# Mutations at a Two-Helix Binding Site on a DUF559 Domain-Containing Protein

The target was a DUF559 domain-containing protein from a marine sediment metagenome. Its binding site posed a mixed chemical problem: many acidic side chains ringed greasy and aromatic patches, and a glycine-rich loop ran between them. A binder had to answer the acids with positive charge, cover the greasy surface, and fit closely against the loop. Everything said here about structure or binding was computed; nothing was measured in a laboratory.

Target sequence: MRDREETVTILTDAHLAVIRELERHGLGLMEEVEFPPYRADIYLPAYHALVEVDGAQHSAKADRKRDRELNAEYSLYVFHIAADDAKTPAKWLESLSAFLDYVQPTKDERWADCEMRTPWL

Starting binder, a 75-residue minibinder: MSRKARQLEIARREVEADIERLARENPARGRRWAEFMLRIYRRPEPSAPPDERAVIRRALAEIEAIYRRYFGPLR

Co-folded model of the target and the binder:
């Protein structure tokens, strides 16, 4: 049975792998940005969007609820990368590129809506 | 410069480019974007290393300067 410290280390390594790859492609990012009640793994300011690295014991139902709430409250879109895929960019880069193309046209309107609804941020 | 400090610098440059673009295209949105990003940069990070804190402090100062240049006084 995998202990909590080993699980945290595996997830930390996965986060770093994703972050390094995003940096390699020149994407500005901020880590651990709070959108209460949640804390985002990676925020991409140029897209007003999130990248989340998910551990193996992650609940799909909880993810859908979290994503819906982040979208409804903050107008955020969320791209998910499984931790097991993080060190293999070929498994997620094309999908991420398509995601970014999808969210980019509405970015200015979406973060303006976010700021109007959540001035306390 | 550490990896995280370099990442923060890249993000800062993108944020500034967006503020300057919006100052021309839609100043009301540009002002609000700048205020949004200032709130994110101002959050406390007491465990951050000195080089990361310096980049955050520089980002705040530079974004505040752009804000004043295009939108007038803060607050």
């Amino acid at each position: 049975m995998r202990d909590r410290e080993e699980t945290v280390t595996i997830l930390t390594d996965a986060h770093l792998a994703v972050i390094r790859e995003l940096e390699r492609h020149g994407l500005g990012l901020m880590e651990e940005v709070e959108f209460p009640p949640y804390r985002a793994d990676i925020y991409l300011p140029a897209y007003h969007a999130l990248v989340e690295v998910d551990g193996a014991q992650h609940s799909a139902k909880a993810d859908r609820k979290r994503d819906r709430e982040l979208n409804a409250e903050y107008s955020l879109y969320v791209f998910h990368i499984a931790a097991d895929d993080a060190k293999t960019p070929a498994k997620w880069l094309e999908s991420l590129s398509a995601f970014l193309d999808y969210v980019q046209p509405t970015k200015d309107e979406r973060w303006a809506d976010c700021e109007m609804r959540t001035p306390w941020l | 410069m550490s990896r995280k400090a370099r990442q923060l610098e890249i993000a800062r440059r993108e944020v500034e480019a967006d503020i300057e673009r919006l100052a021309r295209e839609n100043p009301a949105r540009g002002r609000r974007w700048a205020e949004f990003m200032l709130r994110i940069y101002r959050r406390p990070e007491p465990s951050a290393p000195p080089d990361e804190r310096a980049v955050i402090r520089r980002a705040l100062a530079e974004i505040e300067a752009i804000y004043r240049r295009y939108f007038g006084p803060l607050r």

In the starting model, two binder helices lay on the target. On helix 1, binder R3 and R6 formed salt bridges with target E31 and E23, while I10 and A11 lay against G28 in the loop. Binder L22 and W33 covered target W111. On helix 2, binder F36 reached H48, C114 and L121, I40 sat on M30 and V33, and R32 and R39 paired with E115. Each variant below was compared with the template, meaning the best design up to that point.

## 1. Q7E with R43N

Binder Q7, on helix 1, rested on target L29. Binder R43, on helix 2, hydrogen-bonded through its side chain to the backbone of E31 and E32. Judged against the template, the double variant's predicted hold on the target was looser, and the template was kept. E7 touched I19 and L29 but sat near E31, while N43 only grazed E34. Repulsion between like charges and the lost hydrogen bonds probably both mattered; their shares cannot be separated.

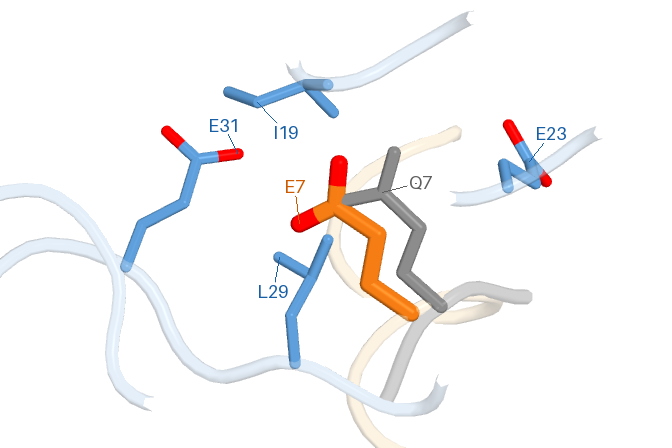
Q7E beside target residues I19, E23, L29 and E31, with the old side chain in gray, the new one in orange and the target in blue. Only one of the repeated predictions is pictured each time, with dashes for its possible hydrogen bonds; only those that persist from model to model count as bonds in the text.

## 2. R3K with E14R

Binder R3 held a salt bridge with target E31, and E14, further along helix 1, hydrogen-bonded to the backbone of G28. I would call this pair a clear loser for binding the target, as predicted, and the template stayed in place. The model gave no reliable placement, so no new contacts could be read. R3K kept the positive charge, whereas E14R reversed a charge beside the loop. The second change looks the more disruptive, but neither was tested alone.

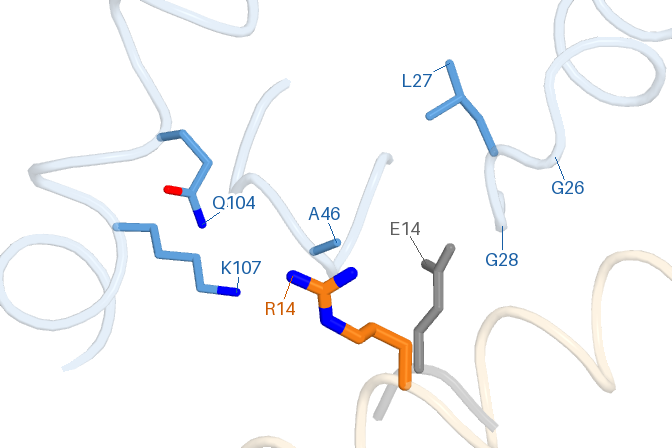
E14R beside target residues G26, L27, G28, A46, Q104 and K107.

## 3. R6L with I10Y

Binder R6 paired with target E23, and I10 lay against G28, one helical turn along. Predicted engagement of the target by the double variant waned sharply, and neither mutation was carried forward. Again the model settled on no dependable pose. Leucine cannot form a salt bridge with E23, and tyrosine is bulkier than isoleucine beside the loop. Either change could have contributed.

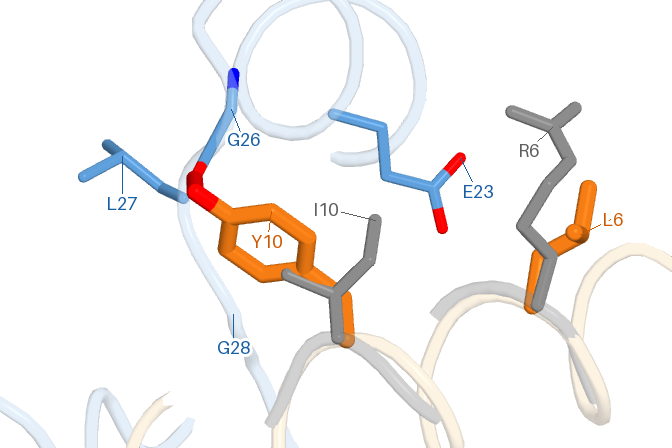
I10Y and R6L beside target residues E23, G26, L27 and G28.

## 4. P44E

Here P44E is examined. Binder P44, on helix 2, had no lasting contact with the target. Binding was predicted to be greatly enhanced by the mutation, and the variant became the new template. E44 itself only grazed M30 and V33. Elsewhere, R3 and Q7 reached I19 and L8 settled on M30, while R29 lost W111. These contacts do not fully explain so large a gain. Proline is often a poor fit within a helix, so relief there is one possibility.

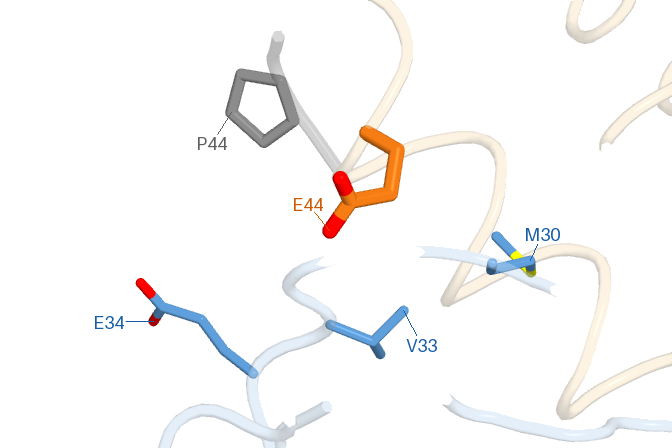
P44E beside target residues M30, V33 and E34, with the old binder laid onto the new pose.

## 5. L22V

Binder L22, on helix 1, covered target D108 and W111. Relative to the template, L22V probably bound much worse, according to the model, and leucine was retained. V22 still touched W111 but no longer D108. Contacts from R3 and Q7 to I19, and from E14 to A46, also disappeared, despite small gains by I40 and R43. Valine is shorter than leucine, so it probably covered this patch less completely.

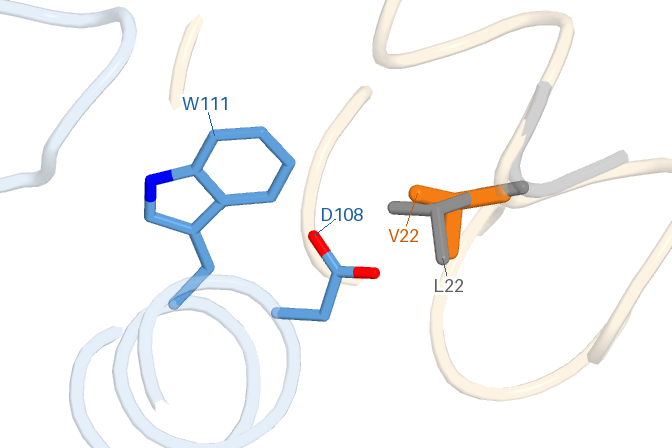
L22V beside target residues D108 and W111.

## 6. E14Q

Binder E14 hydrogen-bonded to the backbone of target G28 and lay against A46. Judged against the template, the E14Q variant's predicted hold on the target was firmer, and glutamine was carried forward. Q14 kept both contacts and added a hydrogen bond to the backbone of G26, although R3 and Q7 lost their contacts with I19. A neutral amide can bond to backbone without bringing a charge to the loop, which may be why it suited this spot.

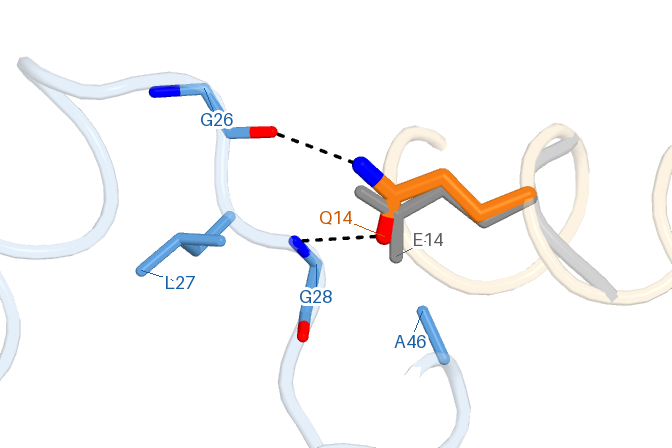
E14Q beside target residues G26, L27, G28 and A46.

## 7. R6I

Binder R6 again formed its salt bridge with target E23, and this time it was changed alone. I would call R6I a decided loser for binding the target, as modelled, so arginine remained. I6 made no lasting contact, and at a distance R39 lost its hydrogen bond to the backbone of T118. The likely reason is simple: isoleucine has no charge with which to answer E23.

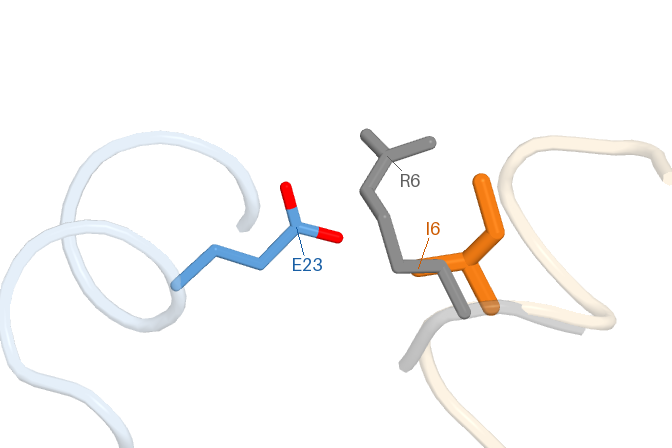
R6I beside target residue E23.

## 8. R6E with I10Y

The same arginine, paired with E23, was now replaced by an acid, and I10, which lay against G28, again became tyrosine. Predicted engagement of the target by this variant waned severely, and the template was unchanged. E6 sat close to E23, acid against acid, while Y10 shifted from G28 to E23. Repulsion at position 6 probably hurt, but the contribution of I10Y remained unresolved.

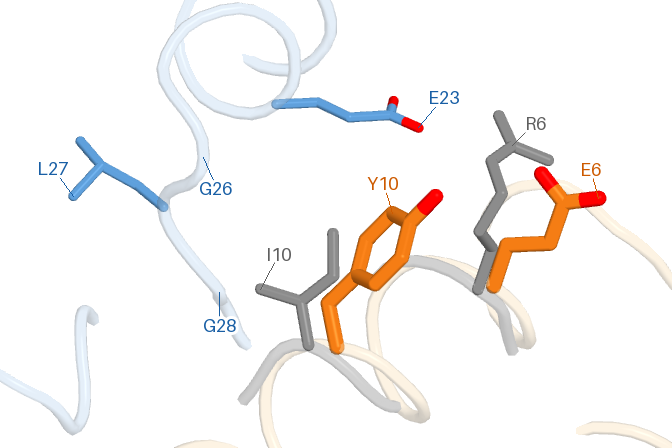
I10Y and R6E beside target residues E23, G26, L27 and G28.

## 9. L8I

Here L8I is examined. Binder L8, on helix 1, sat on target M30. Binding was predicted to be strongly diminished by the mutation, and leucine was kept. I8 held no steady contact. Q7 gained a hydrogen bond to E31, but R6 lost E23, I10 lost G28 and A11 lost L29. Leucine and isoleucine are equally greasy and equal in size, so the difference probably lay in side-chain shape.

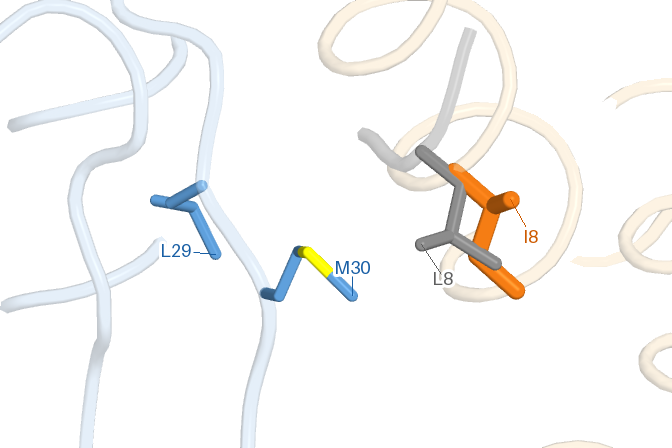
L8I beside target residues L29 and M30.

## 10. R29Y

Binder R29, near the start of helix 2, lay against target D108, E109 and A112. Relative to the template, R29Y probably bound about the same, by the model's estimate, and arginine was left in place. Y29 touched the same three residues. Tyrosine gave up the positive charge near two acids but offered an aromatic surface, and these effects may have balanced.

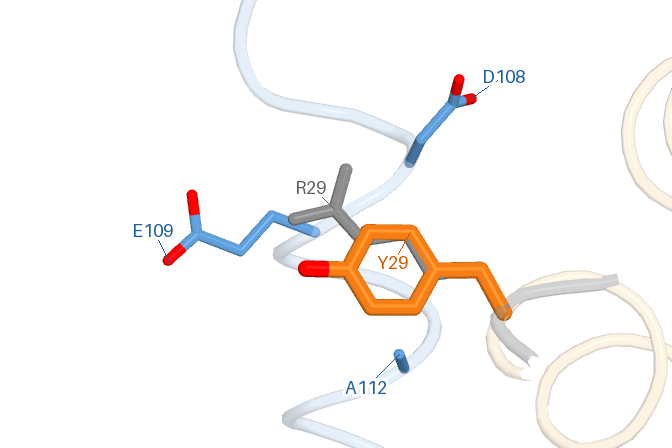
R29Y beside target residues D108, E109 and A112.

## 11. Q7F

Binder Q7 rested on target L29, having lost its earlier bond to I19. Judged against the template, the Q7F variant's predicted hold on the target was far looser, and glutamine stayed. No trustworthy pose emerged, so the new contacts are unknown. Phenylalanine is larger than glutamine and cannot hydrogen-bond through its side chain; its bulk may have been too much here, even with a greasy neighbor.

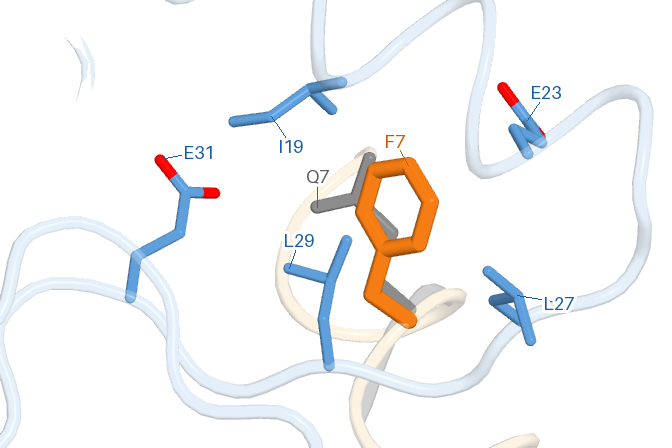
Q7F beside target residues I19, E23, L27, L29 and E31.

## 12. A11W

Binder A11 lay against target G28 and L29, where the helix passed close to the loop. I would call A11W a heavy loser for binding the target, on the model's prediction, and alanine was retained. The variant had no dependable pose. Tryptophan is far larger than alanine, so crowding against the loop is the likely cause.

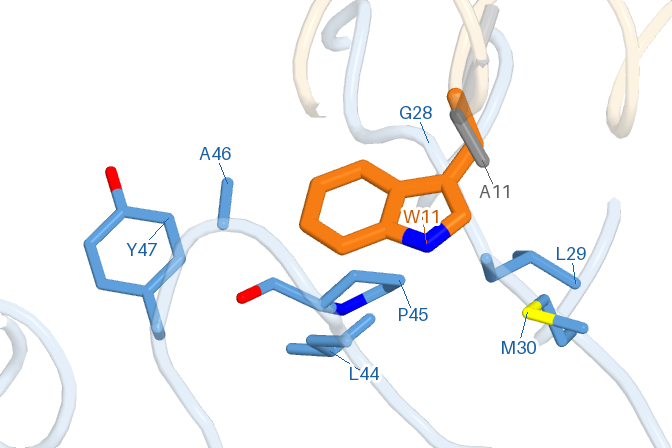
A11W beside target residues G28, L29, M30, L44, P45, A46 and Y47, with the variant laid onto the earlier design's pose.

## 13. L22G

Binder L22, covering target D108 and W111, was this time cut back to glycine. Predicted engagement of the target by the L22G variant waned greatly, and the mutation was dropped. G22 made no lasting contact, and W33 lost P45 while R39 lost the backbone of T118. With no side chain beyond a hydrogen, glycine left the patch uncovered, which probably explains the result.

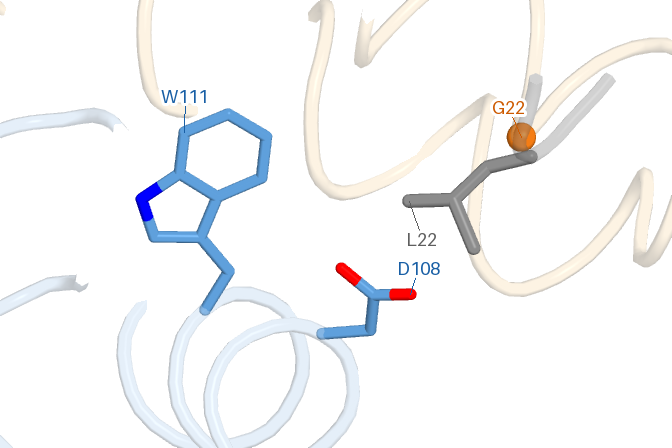
L22G beside target residues D108 and W111.

## 14. R43L

Here R43L is examined. In this template, binder R43 lay along target E34 and hydrogen-bonded to its backbone. Binding was predicted to be markedly diminished by the mutation, and arginine was kept. L43 only brushed E34 and L121. Leucine can neither form that hydrogen bond nor offer positive charge to an acidic strand, a likely reason for the loss.

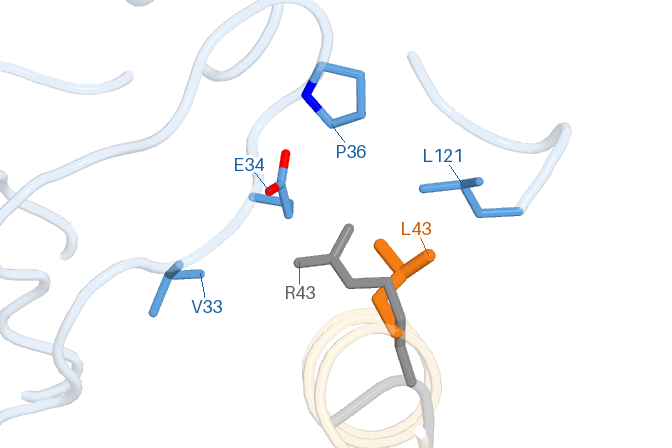
R43L beside target residues V33, E34, P36 and L121.

## 15. A11K

Binder A11, against target G28 and L29, was tested with a long, charged side chain. Relative to the template, A11K probably bound far worse, in the model's judgment, and alanine again remained. No reliable placement was found. Lysine is much longer than alanine, so lack of room beside the loop is a plausible reason, as it was for tryptophan.

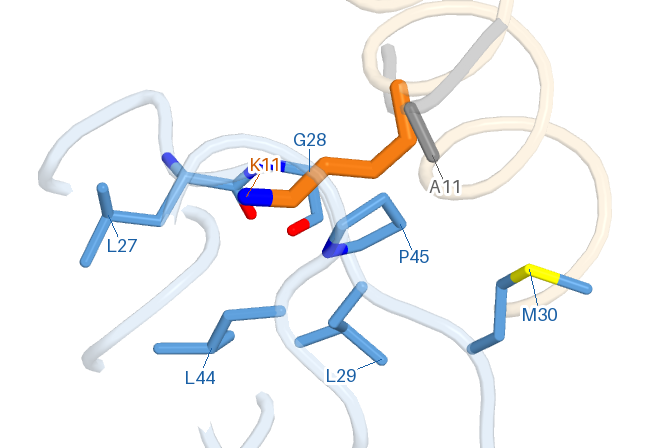
A11K beside target residues L27, G28, L29, M30, L44 and P45, with the variant laid onto the earlier design's pose.

## 16. R21N

Binder R21, on helix 1, formed a salt bridge with target D108 while sitting near the like-charged K107. Judged against the template, the R21N variant's predicted hold on the target was much looser, and arginine stayed. N21 made no steady contact; W33 also lost P45, and R39 lost the backbone of E115. Losing the attraction to D108 probably cost more than easing the repulsion from K107 returned.

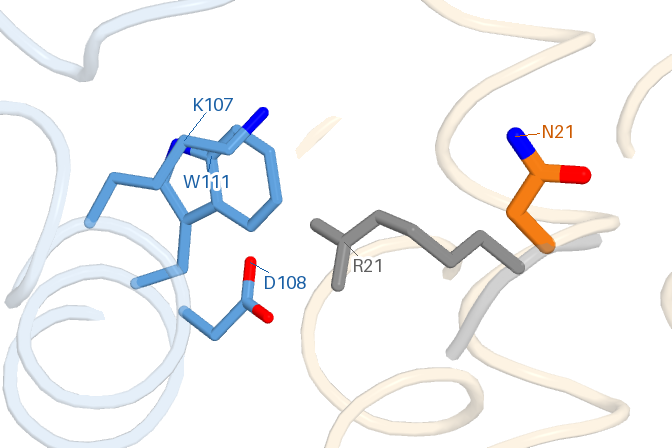
R21N beside target residues K107, D108 and W111.

## 17. Q7S with W33Y

Binder Q7 rested on target L29, and W33, on helix 2, covered P45 and W111. I would call this pair a winner for binding the target, as predicted, and both mutations entered the template. S7 kept L29 and gained a hydrogen bond to E23. Y33 kept W111 and hydrogen-bonded to the backbone of P45. R3 took over the salt bridge with E23 as R6 lost it. Smaller, polar side chains may have suited both spots, but the gain cannot be assigned to either one.

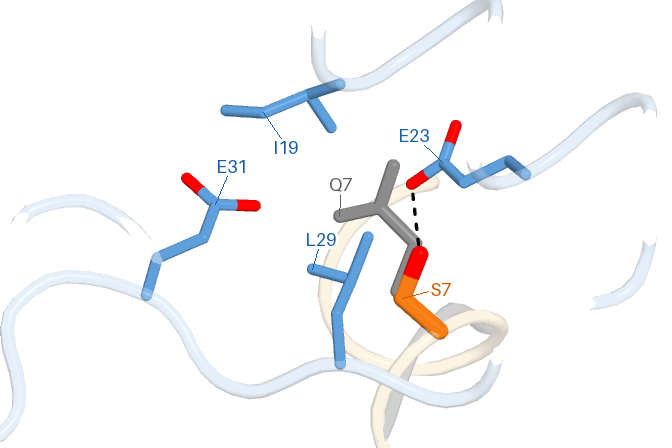
Q7S beside target residues I19, E23, L29 and E31.

## Final design

The last template was the best design overall. It carried Q7S, E14Q, W33Y and P44E, and it was predicted to bind far better than the starting design.

Final binder sequence: MSRKARSLEIARRQVEADIERLARENPARGRRYAEFMLRIYRREEPSAPPDERAVIRRALAEIEAIYRRYFGPLR

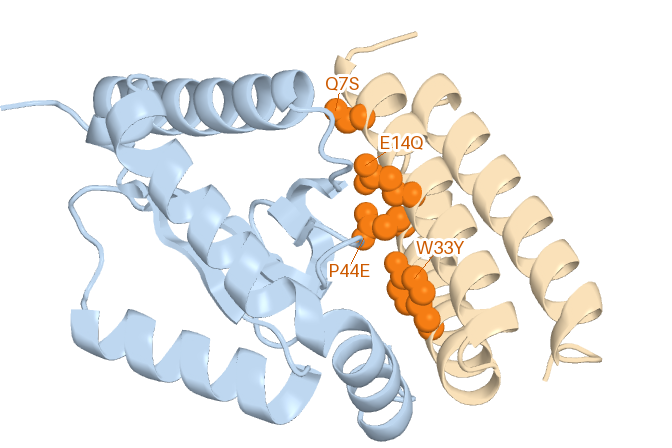
The whole final complex, with the target in pale blue, the binder in pale orange, and the side chains that differ from the start as orange spheres.

## What this target wants from a binder

The predictions favored a close, small-residue fit at the loop. Position 11 kept alanine, since both larger replacements failed badly in the model. Position 14 favored glutamine, neutral and able to bond to the backbone of G26 and G28. Position 7 appeared to favor a small polar residue such as serine, though that gain came together with W33Y.

Greasy contacts needed the right shape. Leucine was favored at position 8 for M30 and at position 22 for D108 and W111; even close relatives were predicted to cost a great deal. Tyrosine at position 33 was compatible with W111 and P45. F36 and I40 also covered greasy surface, but neither was varied.

Positive charge was favored opposite the acids: R21 for D108, and R3 for E23 and E31. Replacing R6 was always predicted to be costly, even though R3 held E23 in the final model. R43 mattered in its own test, yet it showed no steady contact at the end. R32 and R39, both paired with E115, were never changed. Position 29 was more forgiving, accepting arginine or tyrosine.

Glutamate was strongly favored over proline at position 44, for reasons the contacts left partly open. The predictions advise against bulk beside the glycine loop, acids facing E23 or E31, and trimming the side chain over W111. Tyrosine at position 10 remains doubtful, because it was tried only alongside changes at R6.